The target was the bacterial ribonuclease VapC: MILVDSSVWIDYFRSADTPQVALLDSLFGRSPIAVGDLIAAEVLQGIRDDREYKLVKKTLEAFDHIDLAGYALAVRASENYRALRAKGVTIRKTIDTLIATRCIEDDLTLLHADRDFHPFTEYLGLKVAYSET

The starting nanobody, numbered sequentially rather than by an antibody scheme, was: QVQLQESGGGLVQAGGSLRLSCAASGRTDSITLVAWFRQTPGKEREFVAAIFWKNGYALYADSVKGRLTISRGNAKNTVSLQMNVLKPDDTAVYYCAALALEDDKTQVYWGQGTQVTVSS

Folding the sequences together gives this model.
């Protein structure tokens, strides 16, 4: 199962020409795609137009949903944050720690376009979707 | 600019079938997905189905699953909505919509609609 970060969803709906958008496009119908609850919030809150909002919301509703909010995961995410800080890395956004921790615990692969995830892959075993042959 | 034109609406008996088409023109390379909505008088437009433009992956409202099929059409830059086992409740104006990029902003473009009437 692939969890897709908000950065890739936003780029996808904007038809951006990026490797991550091309990879997401290739995964539909071939791999289970998931939307995190907080990821959906980030994508939808950025939409000003009501018609666009309704269309994107309905689109996201059709994928598998994963909870990124919750006390137990928040505690585990804080532990991962602290482990990275001990390696000299400070993660700027709490949502990134929650996303990465859910993926590590549930053995999910993350599709992202945000270098802030690199330390989770390097030190904590986060799996990342790549366009590899 | 993306322009959309629906066709294929009409009158059909309950239990019958109808095939709607949505033809896209203009800057079709900027389209991300195409959707069908429907509207009855006095109500807001209701989502029916969507298809991702490049890969053909389809999404459906729960109310239409198993009866309606969205696909890329045979003609270039078209999307089809195959409607089977039609019910009087399916009577509506059917609109296609496209999510597309214009000048670094996403836009939603609408067709003019095609009437579907299902008689009991």
């Amino acid at each position: 199962m692939i969890l897709v970060d908000s950065s890739v969803w936003i780029d996808y709906f904007r038809s951006a020409d990026t490797p991550q958008v091309a990879l997401l496009d290739s995964l539909f119908g071939r791999s289970p795609i998931a939307v995190g609850d907080l990821i959906a919030a980030e994508v939808l809150q950025g939409i000003r137009d009501d018609r666009e909002y309704k269309l994107v919301k309905k689109t996201l509703e059709a994928f598998d949903h994963i909870d990124l909010a919750g006390y137990a995961l928040a505690v585990r995410a804080s532990e991962n944050y602290r482990a990275l800080r001990a390696k000299g890395v400070t993660i700027r956004k709490t949502i990134d720690t929650l996303i990465a921790t859910r993926c590590i615990e549930d053995d999910l692969t993350l599709l992202h376009a945000d270098r802030d995830f690199h330390p989770f892959t390097e030190y904590l075993g986060l799996k990342v979707a790549y366009s590899e042959t | 600019q993306v322009q959309l034109q629906e066709s294929g609406g009409g009158l059909v008996q309950a239990g019958g079938s109808l095939r709607l088409s949505c033809a896209a023109s203009g800057r079709t390379d900027s389209i991300t997905l195409v959707a069908w909505f429907r509207q009855t008088p006095g109500k807001e437009r209701e989502f029916v189905a969507a298809i991702f433009w490049k890969n053909g992956y389809a999404l459906y409202a729960d109310s239409v699953k198993g009866r309606l099929t969205i696909s890329r059409g045979n003609a270039k830059n078209t999307v089809s909505l195959q409607m089977n086992v039609l019910k009087p409740d399916d009577t509506a104006v059917y609109y296609c919509a496209a999510l597309a990029l214009e000048d670094d902003k996403t836009q939603v473009y609408w067709g003019q609609g095609t009437q579907v009437t299902v008689s009991s």

All structures and binding outcomes here were predicted, not measured.

## Variant 1

Leu33Arg, Leu99Phe and Leu101Phe replaced three binder leucines. On the target, Leu33 had touched Phe13 and Leu55, Leu99 had touched Phe13 and Glu52, and Leu101 had touched Arg14. Predicted affinity was far lower than for the starting design, which remained the reference. No reliable pose emerged, perhaps because burying a charged arginine among hydrophobic residues is costly.

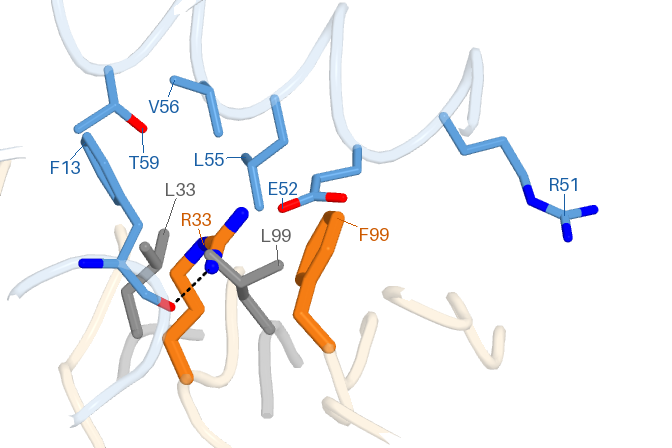
Leu33Arg and Leu99Phe near target Phe13, Glu52 and Leu55, with old side chains gray, new ones orange and target residues blue. These views use one predicted model apiece and draw its polar contacts as dashes; only those that persist from model to model count as bonds in the text.

## Variant 2

Ser30Ile, Thr32Asp and Leu101Trp altered residues facing target residues 12 to 15. Ser30's backbone and Thr32 had hydrogen-bonded to target Ser15, and Thr32 also lay against Tyr12 and Phe13, bonding to the latter's backbone. The modelled interface deteriorated sharply. Trp101 bonded to target Arg14's backbone, but Asp32 lost Tyr12 and the Phe13 bond. A carboxylate may suit that aromatic patch poorly.

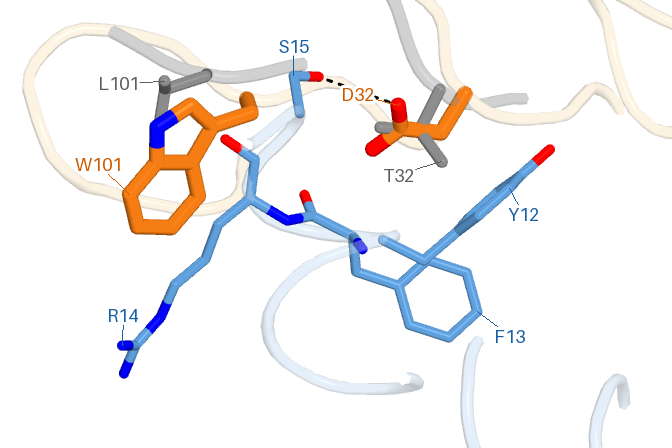
Thr32Asp and Leu101Trp beside target Tyr12, Phe13, Arg14 and Ser15.

## Variant 3

Thr32Asn was paired with Phe52Tyr, whose original ring rested against target Tyr12, Phe28, Thr59 and Phe63. By the model, this variant was much less likely to bind. It could not be placed confidently; both substitutions added polarity beside aromatic residues, and either might have been responsible.

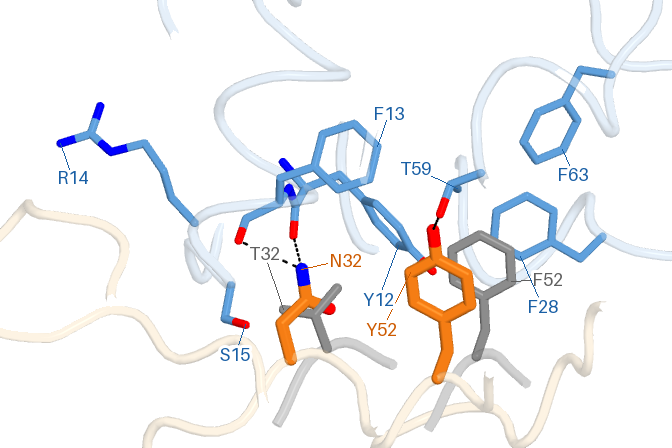
Phe52Tyr and Thr32Asn near target Tyr12, Phe13 and Phe28.

## Variant 4

Asn55Ser shortened a residue that hydrogen-bonded to target Asp25 and touched Phe28, while Thr106Asn changed one lying against target Glu52. Predicted affinity was higher, and this became the reference. Ser55 kept only Phe28, but Asn106 hydrogen-bonded to target Glu52 and the Phe13 backbone. Those bonds plausibly outweighed the losses, though neither substitution was tested alone.

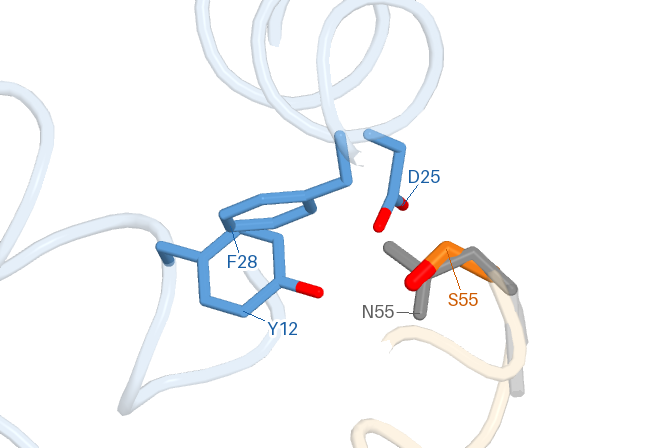
Asn55Ser beside target Asp25 and Phe28.

## Variant 5

Thr32Ile and Leu33Tyr changed neighbours that both touched target Phe13. By the score, the variant was about level with the reference, which was retained. Ile32 kept its aromatic contacts but lost threonine's hydrogen bonds, while Tyr33 bonded to target Thr59 and the Leu55 backbone. Gains and losses may have cancelled.

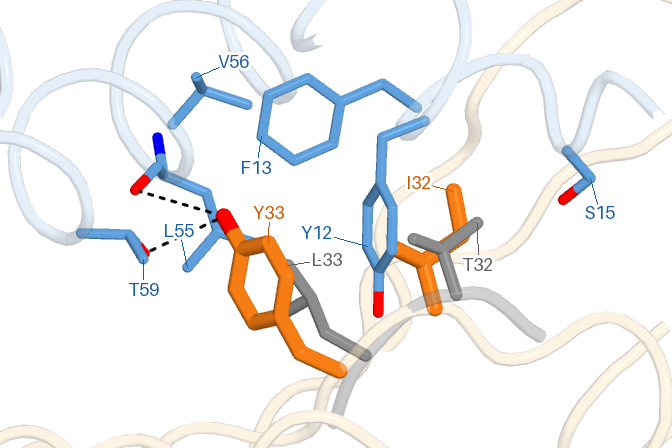
Leu33Tyr and Thr32Ile near target Phe13, Leu55 and Thr59.

## Variant 6

Phe52Arg replaced the ring beside target Tyr12 and Phe28, and Asp104Glu changed a residue without lasting contacts. The result was far inferior by the score. Arg52 formed a salt bridge with target Asp25, but the binder shifted, and Thr32 and Leu33 lost hydrophobic contacts. Satisfying the charge may have come at the expense of packing.

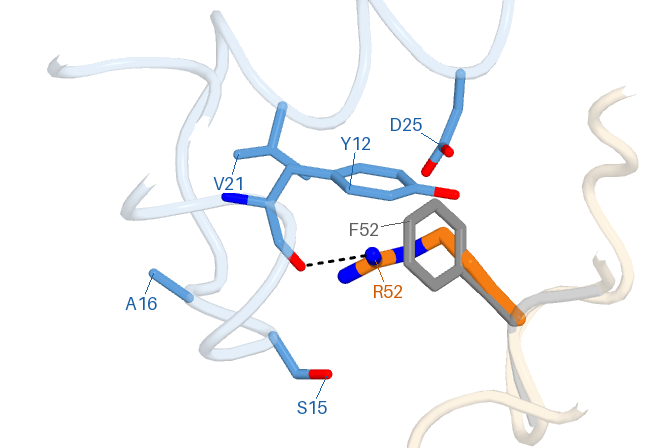
Phe52Arg near target Tyr12 and Asp25, with the old binder superimposed on the new pose.

## Variant 7

Phe52Leu trimmed that same ring, and Asn106Phe replaced the residue bonded to target Phe13 and Glu52. Predicted affinity fell steeply. No dependable complex was obtained. Losing asparagine's polar amide was a plausible cause, although this variant could not separate the two substitutions.

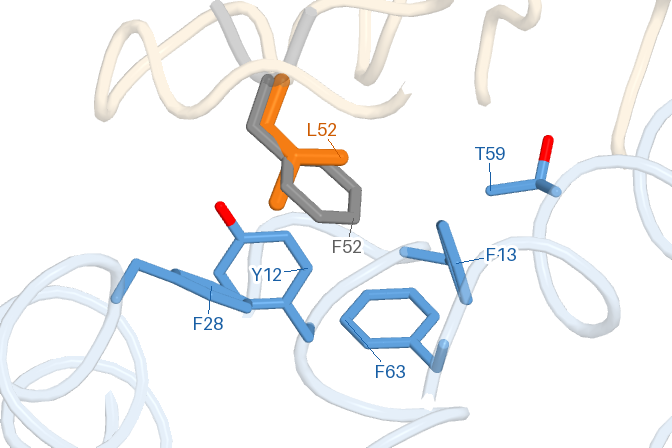
Phe52Leu among target Tyr12, Phe28 and Phe63.

## Variant 8

Tyr57Glu replaced a ring touching target Phe28, Gly29 and Phe63, while Leu101Phe changed the neighbour of target Arg14. The modelled interface deteriorated. Phe101 still met Arg14, but Glu57 retained only Phe28, and binder Thr32 and Asn106 lost hydrogen bonding. Glutamate probably covered this nonpolar surface less well.

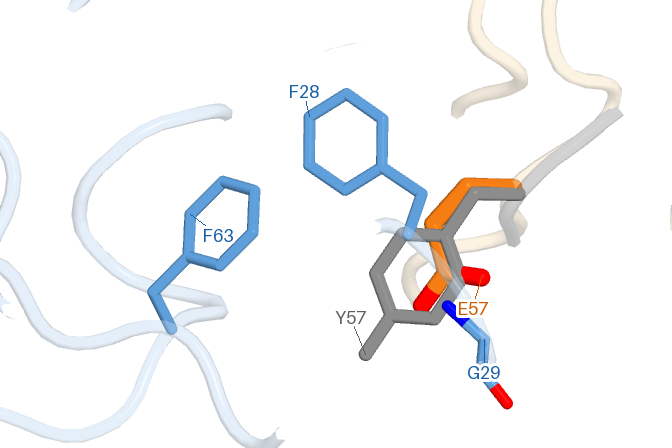
Tyr57Glu beside target Phe28, Gly29 and Phe63.

## Variant 9

Ser30Leu enlarged a residue that now only grazed target Ser15, and Leu33Trp enlarged one against target Phe13 and Leu55. The model made binding much less likely. It gave no trustworthy pose, possibly because tryptophan was too broad for a site that had accepted tyrosine.

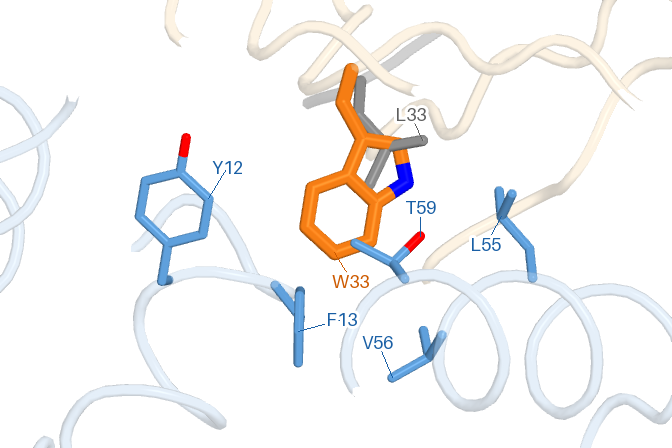
Leu33Trp near target Phe13, Leu55 and Thr59.

## Variant 10

Phe52Leu returned at the target's aromatic patch, now with Leu101Arg opposite target Arg14. The modelled interface improved, and both substitutions entered the reference. Leu52 kept target Tyr12 and Phe28, while binder Leu33 gained Thr59. Arg101 lay against Arg14 despite their like charges, so the contacts did not readily explain the gain. In hindsight, Asn106Phe was the likelier problem in variant 7.

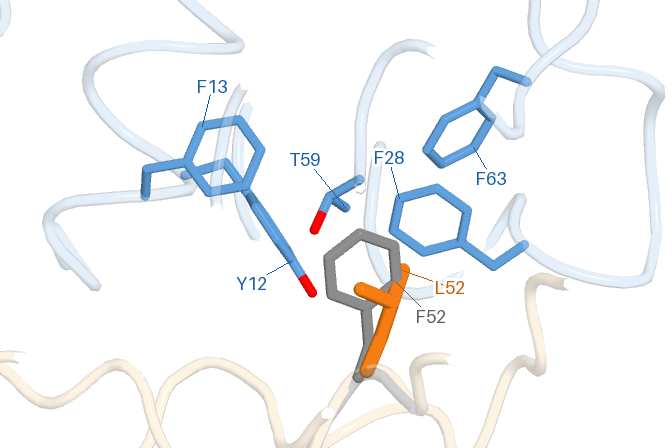
Phe52Leu near target Tyr12, Phe28 and Thr59.

## Variant 11

Thr32Pro, Tyr57Phe and Leu99Gly came together. Thr32 and Leu99 had both touched target Phe13, and Tyr57 had covered Phe28 and Gly29. Predicted affinity was much lower. The binder's placement was uncertain, but proline restricts the backbone and glycine removes a side chain, so packing around Phe13 may have suffered.

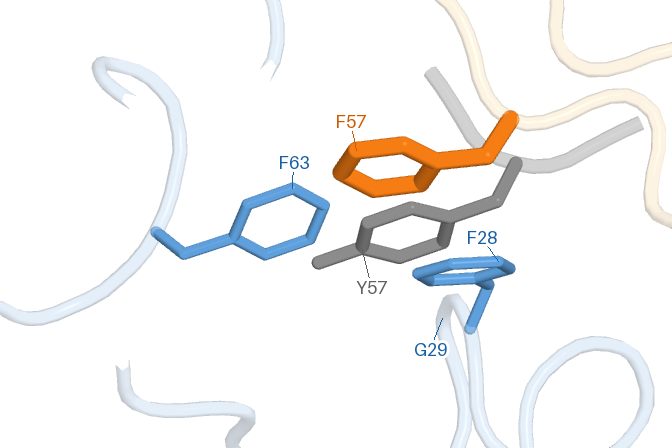
Tyr57Phe beside target Phe28, Gly29 and Phe63.

## Variant 12

Thr32Ile changed the residue touching target Tyr12, Phe13 and Ser15, while Val34Ile and Gly56Arg changed positions without stable contacts. This variant was superior by the score and became the reference. Ile32 touched only Phe13, Ile34 and Arg56 made no lasting contact, and Arg101 gained target Ser15 and a hydrogen bond to Arg14's backbone. Subtle loop adjustment may have helped, but no single substitution could be credited.

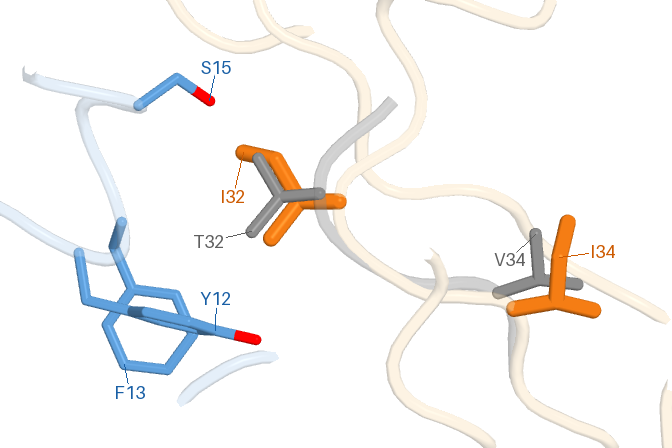
Thr32Ile and Val34Ile with target Tyr12, Phe13 and Ser15.

## Variant 13

Ile32Leu, Leu59Asn and Ala98Arg were combined. Ile32 had touched target Phe13, Leu59 had covered Ala62 and Phe63, and Ala98 had brushed Leu55. Binding was less likely, by the model. Leu32 kept Phe13, but Asn59 lost Phe63, Arg98 found no steady partner, and binder Leu99 left target Leu55. Reduced hydrophobic coverage was a likely reason.

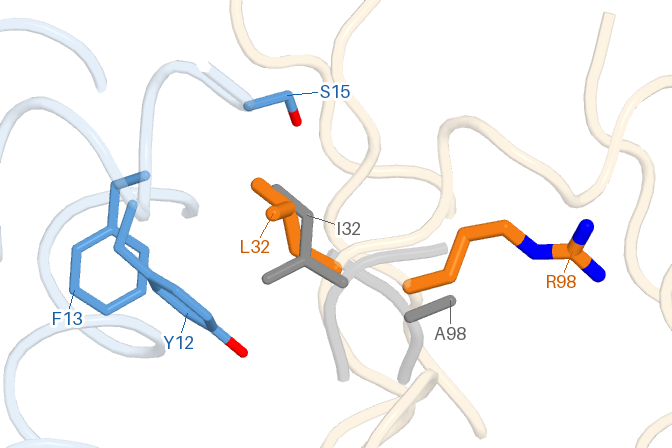
Ile32Leu and Ala98Arg with target Tyr12, Phe13 and Ser15.

## Variant 14

Ala35Gly, Ser55Ile and Asn106Gly changed residues that, respectively, grazed target Leu55, touched Phe28, and bonded to Phe13 and Glu52. The modelled interface deteriorated greatly. Gly35 made no lasting contact, and Gly106 kept just a backbone bond to Glu52. Ile55 moved onto target Leu24 and Asp25, and binder Leu52 also left Phe28. Uncovering Phe28 and removing the amide could both have mattered.

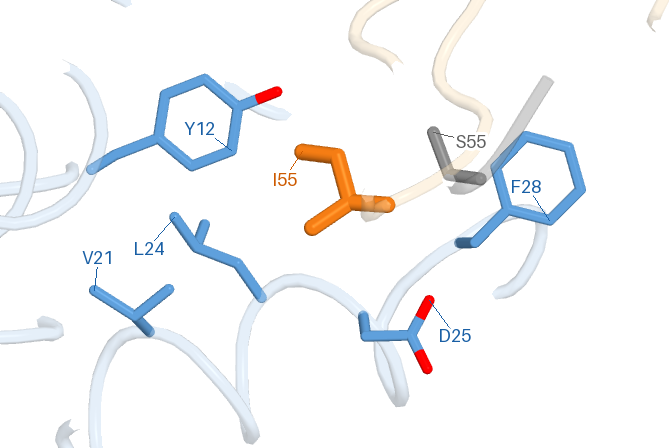
Ser55Ile near target Leu24, Asp25 and Phe28.

## Variant 15

Ile32Val shortened the side chain on target Phe13, and Leu33Trp enlarged the one on target Leu55 and Thr59. By the score, the pair was far inferior. As in variant 9, no convincing pose emerged, strengthening the suspicion that Trp33 fitted poorly.

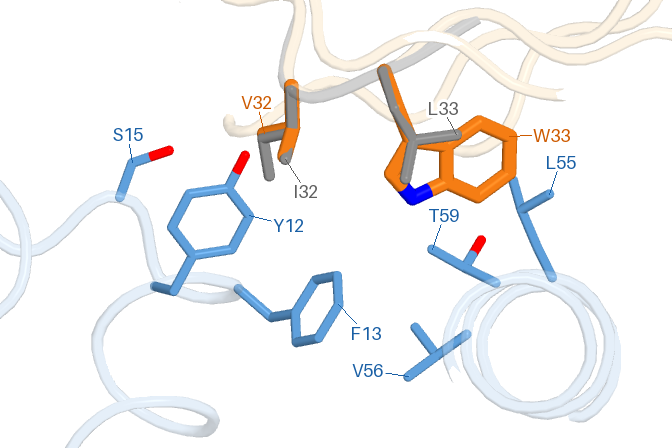
Leu33Trp and Ile32Val, superimposed on the reference pose, near target Phe13, Leu55 and Thr59.

## Variant 16

Leu52Gln altered a contact with target Phe28, and Leu59Ile one with target Ala62 and Phe63. Predicted affinity dropped a long way. Gln52 still touched Phe28, Ile59 traded Phe63 for Thr59, and binder Leu33 and Leu99 lost packing. Added polarity or altered branching may have unsettled the wider hydrophobic face.

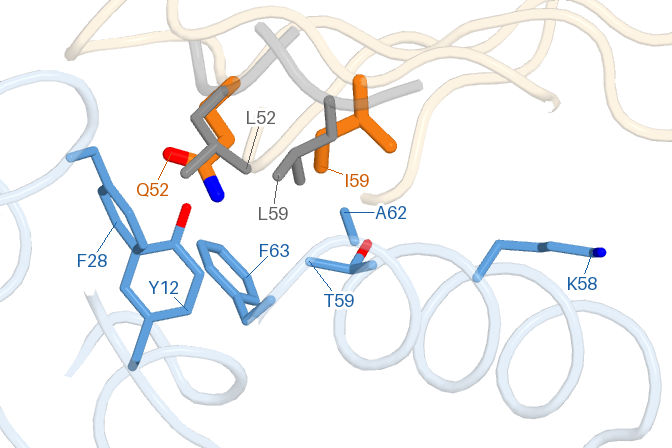
Leu59Ile and Leu52Gln near target Phe28, Ala62 and Phe63.

## Variant 17

Ala58Gly and Glu102Leu changed two residues with no persistent target contact. Predicted affinity was essentially unchanged, and neither was kept. The new residues also stayed clear of the target, which probably explained the indifference.

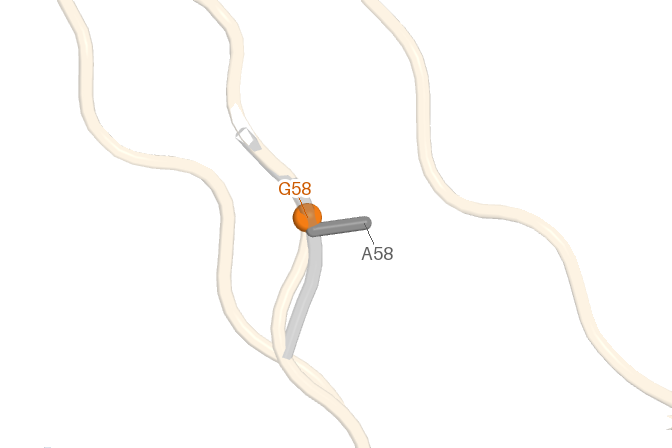
Ala58Gly, with no target residue near enough to draw.

## Variant 18

Tyr57His changed the ring on target Phe28 and Gly29, and Ala98Phe enlarged the residue skimming target Leu55. The variant was inferior by the score. His57 kept both contacts and added a bond to Gly29's backbone, while Phe98 still only skimmed Leu55. Binder Leu99 lost its contact with Leu55, which, along with histidine's smaller, more polar ring, may have outweighed the new bond.

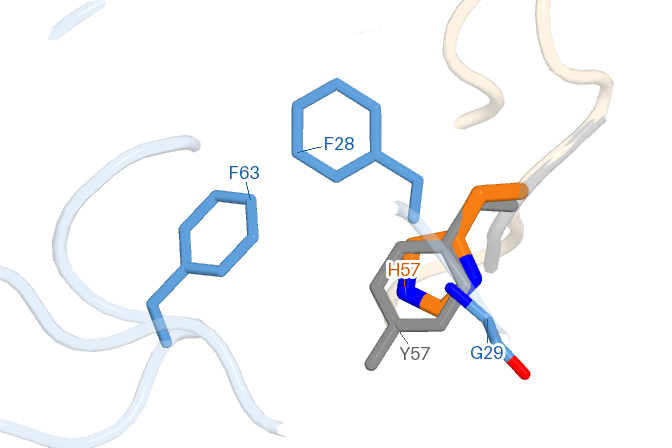
Tyr57His beside target Phe28, Gly29 and Phe63.

## What the predictions favored

Variant 12 was best overall, with far higher predicted affinity than the start and a confidently modelled interface. It carried Thr32Ile, Val34Ile, Phe52Leu, Asn55Ser, Gly56Arg, Leu101Arg and Thr106Asn.

Its sequence was: QVQLQESGGGLVQAGGSLRLSCAASGRTDSIILIAWFRQTPGKEREFVAAILWKSRYALYADSVKGRLTISRGNAKNTVSLQMNVLKPDDTAVYYCAALAREDDKNQVYWGQGTQVTVSS

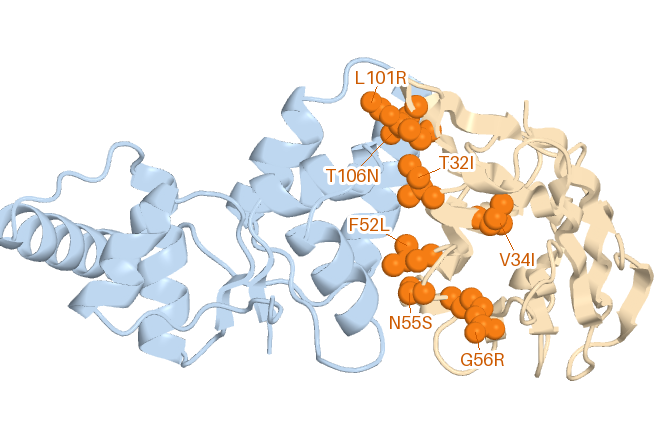
The final complex, with the target pale blue, the binder pale orange and side chains differing from the start as orange spheres.

The predictions favored a broad hydrophobic face built largely from medium-sized side chains. Binder Ile32, Leu33, Phe37, Leu99 and Val108 covered the target's Phe13 and Leu55 region. Leu52, the small Ser55 and the aromatic Tyr57 surrounded target Phe28, while Phe47 and Leu59 met the surface around target Ala62.

Polar residues were favored where they reached the target's backbone: Asn106 bonded to Phe13, as well as to Glu52, and Arg101 to Arg14. An added hydrogen bond or salt bridge was often not enough when packing was lost.

Because substitutions always came in groups, individual preferences remained inferences. On that footing, the predictions argued against arginine or tryptophan at binder position 33; aspartate, asparagine or proline at 32; more polar replacements at 52, 57 or 59; bulky residues at 98; and removing Leu99 or Asn106.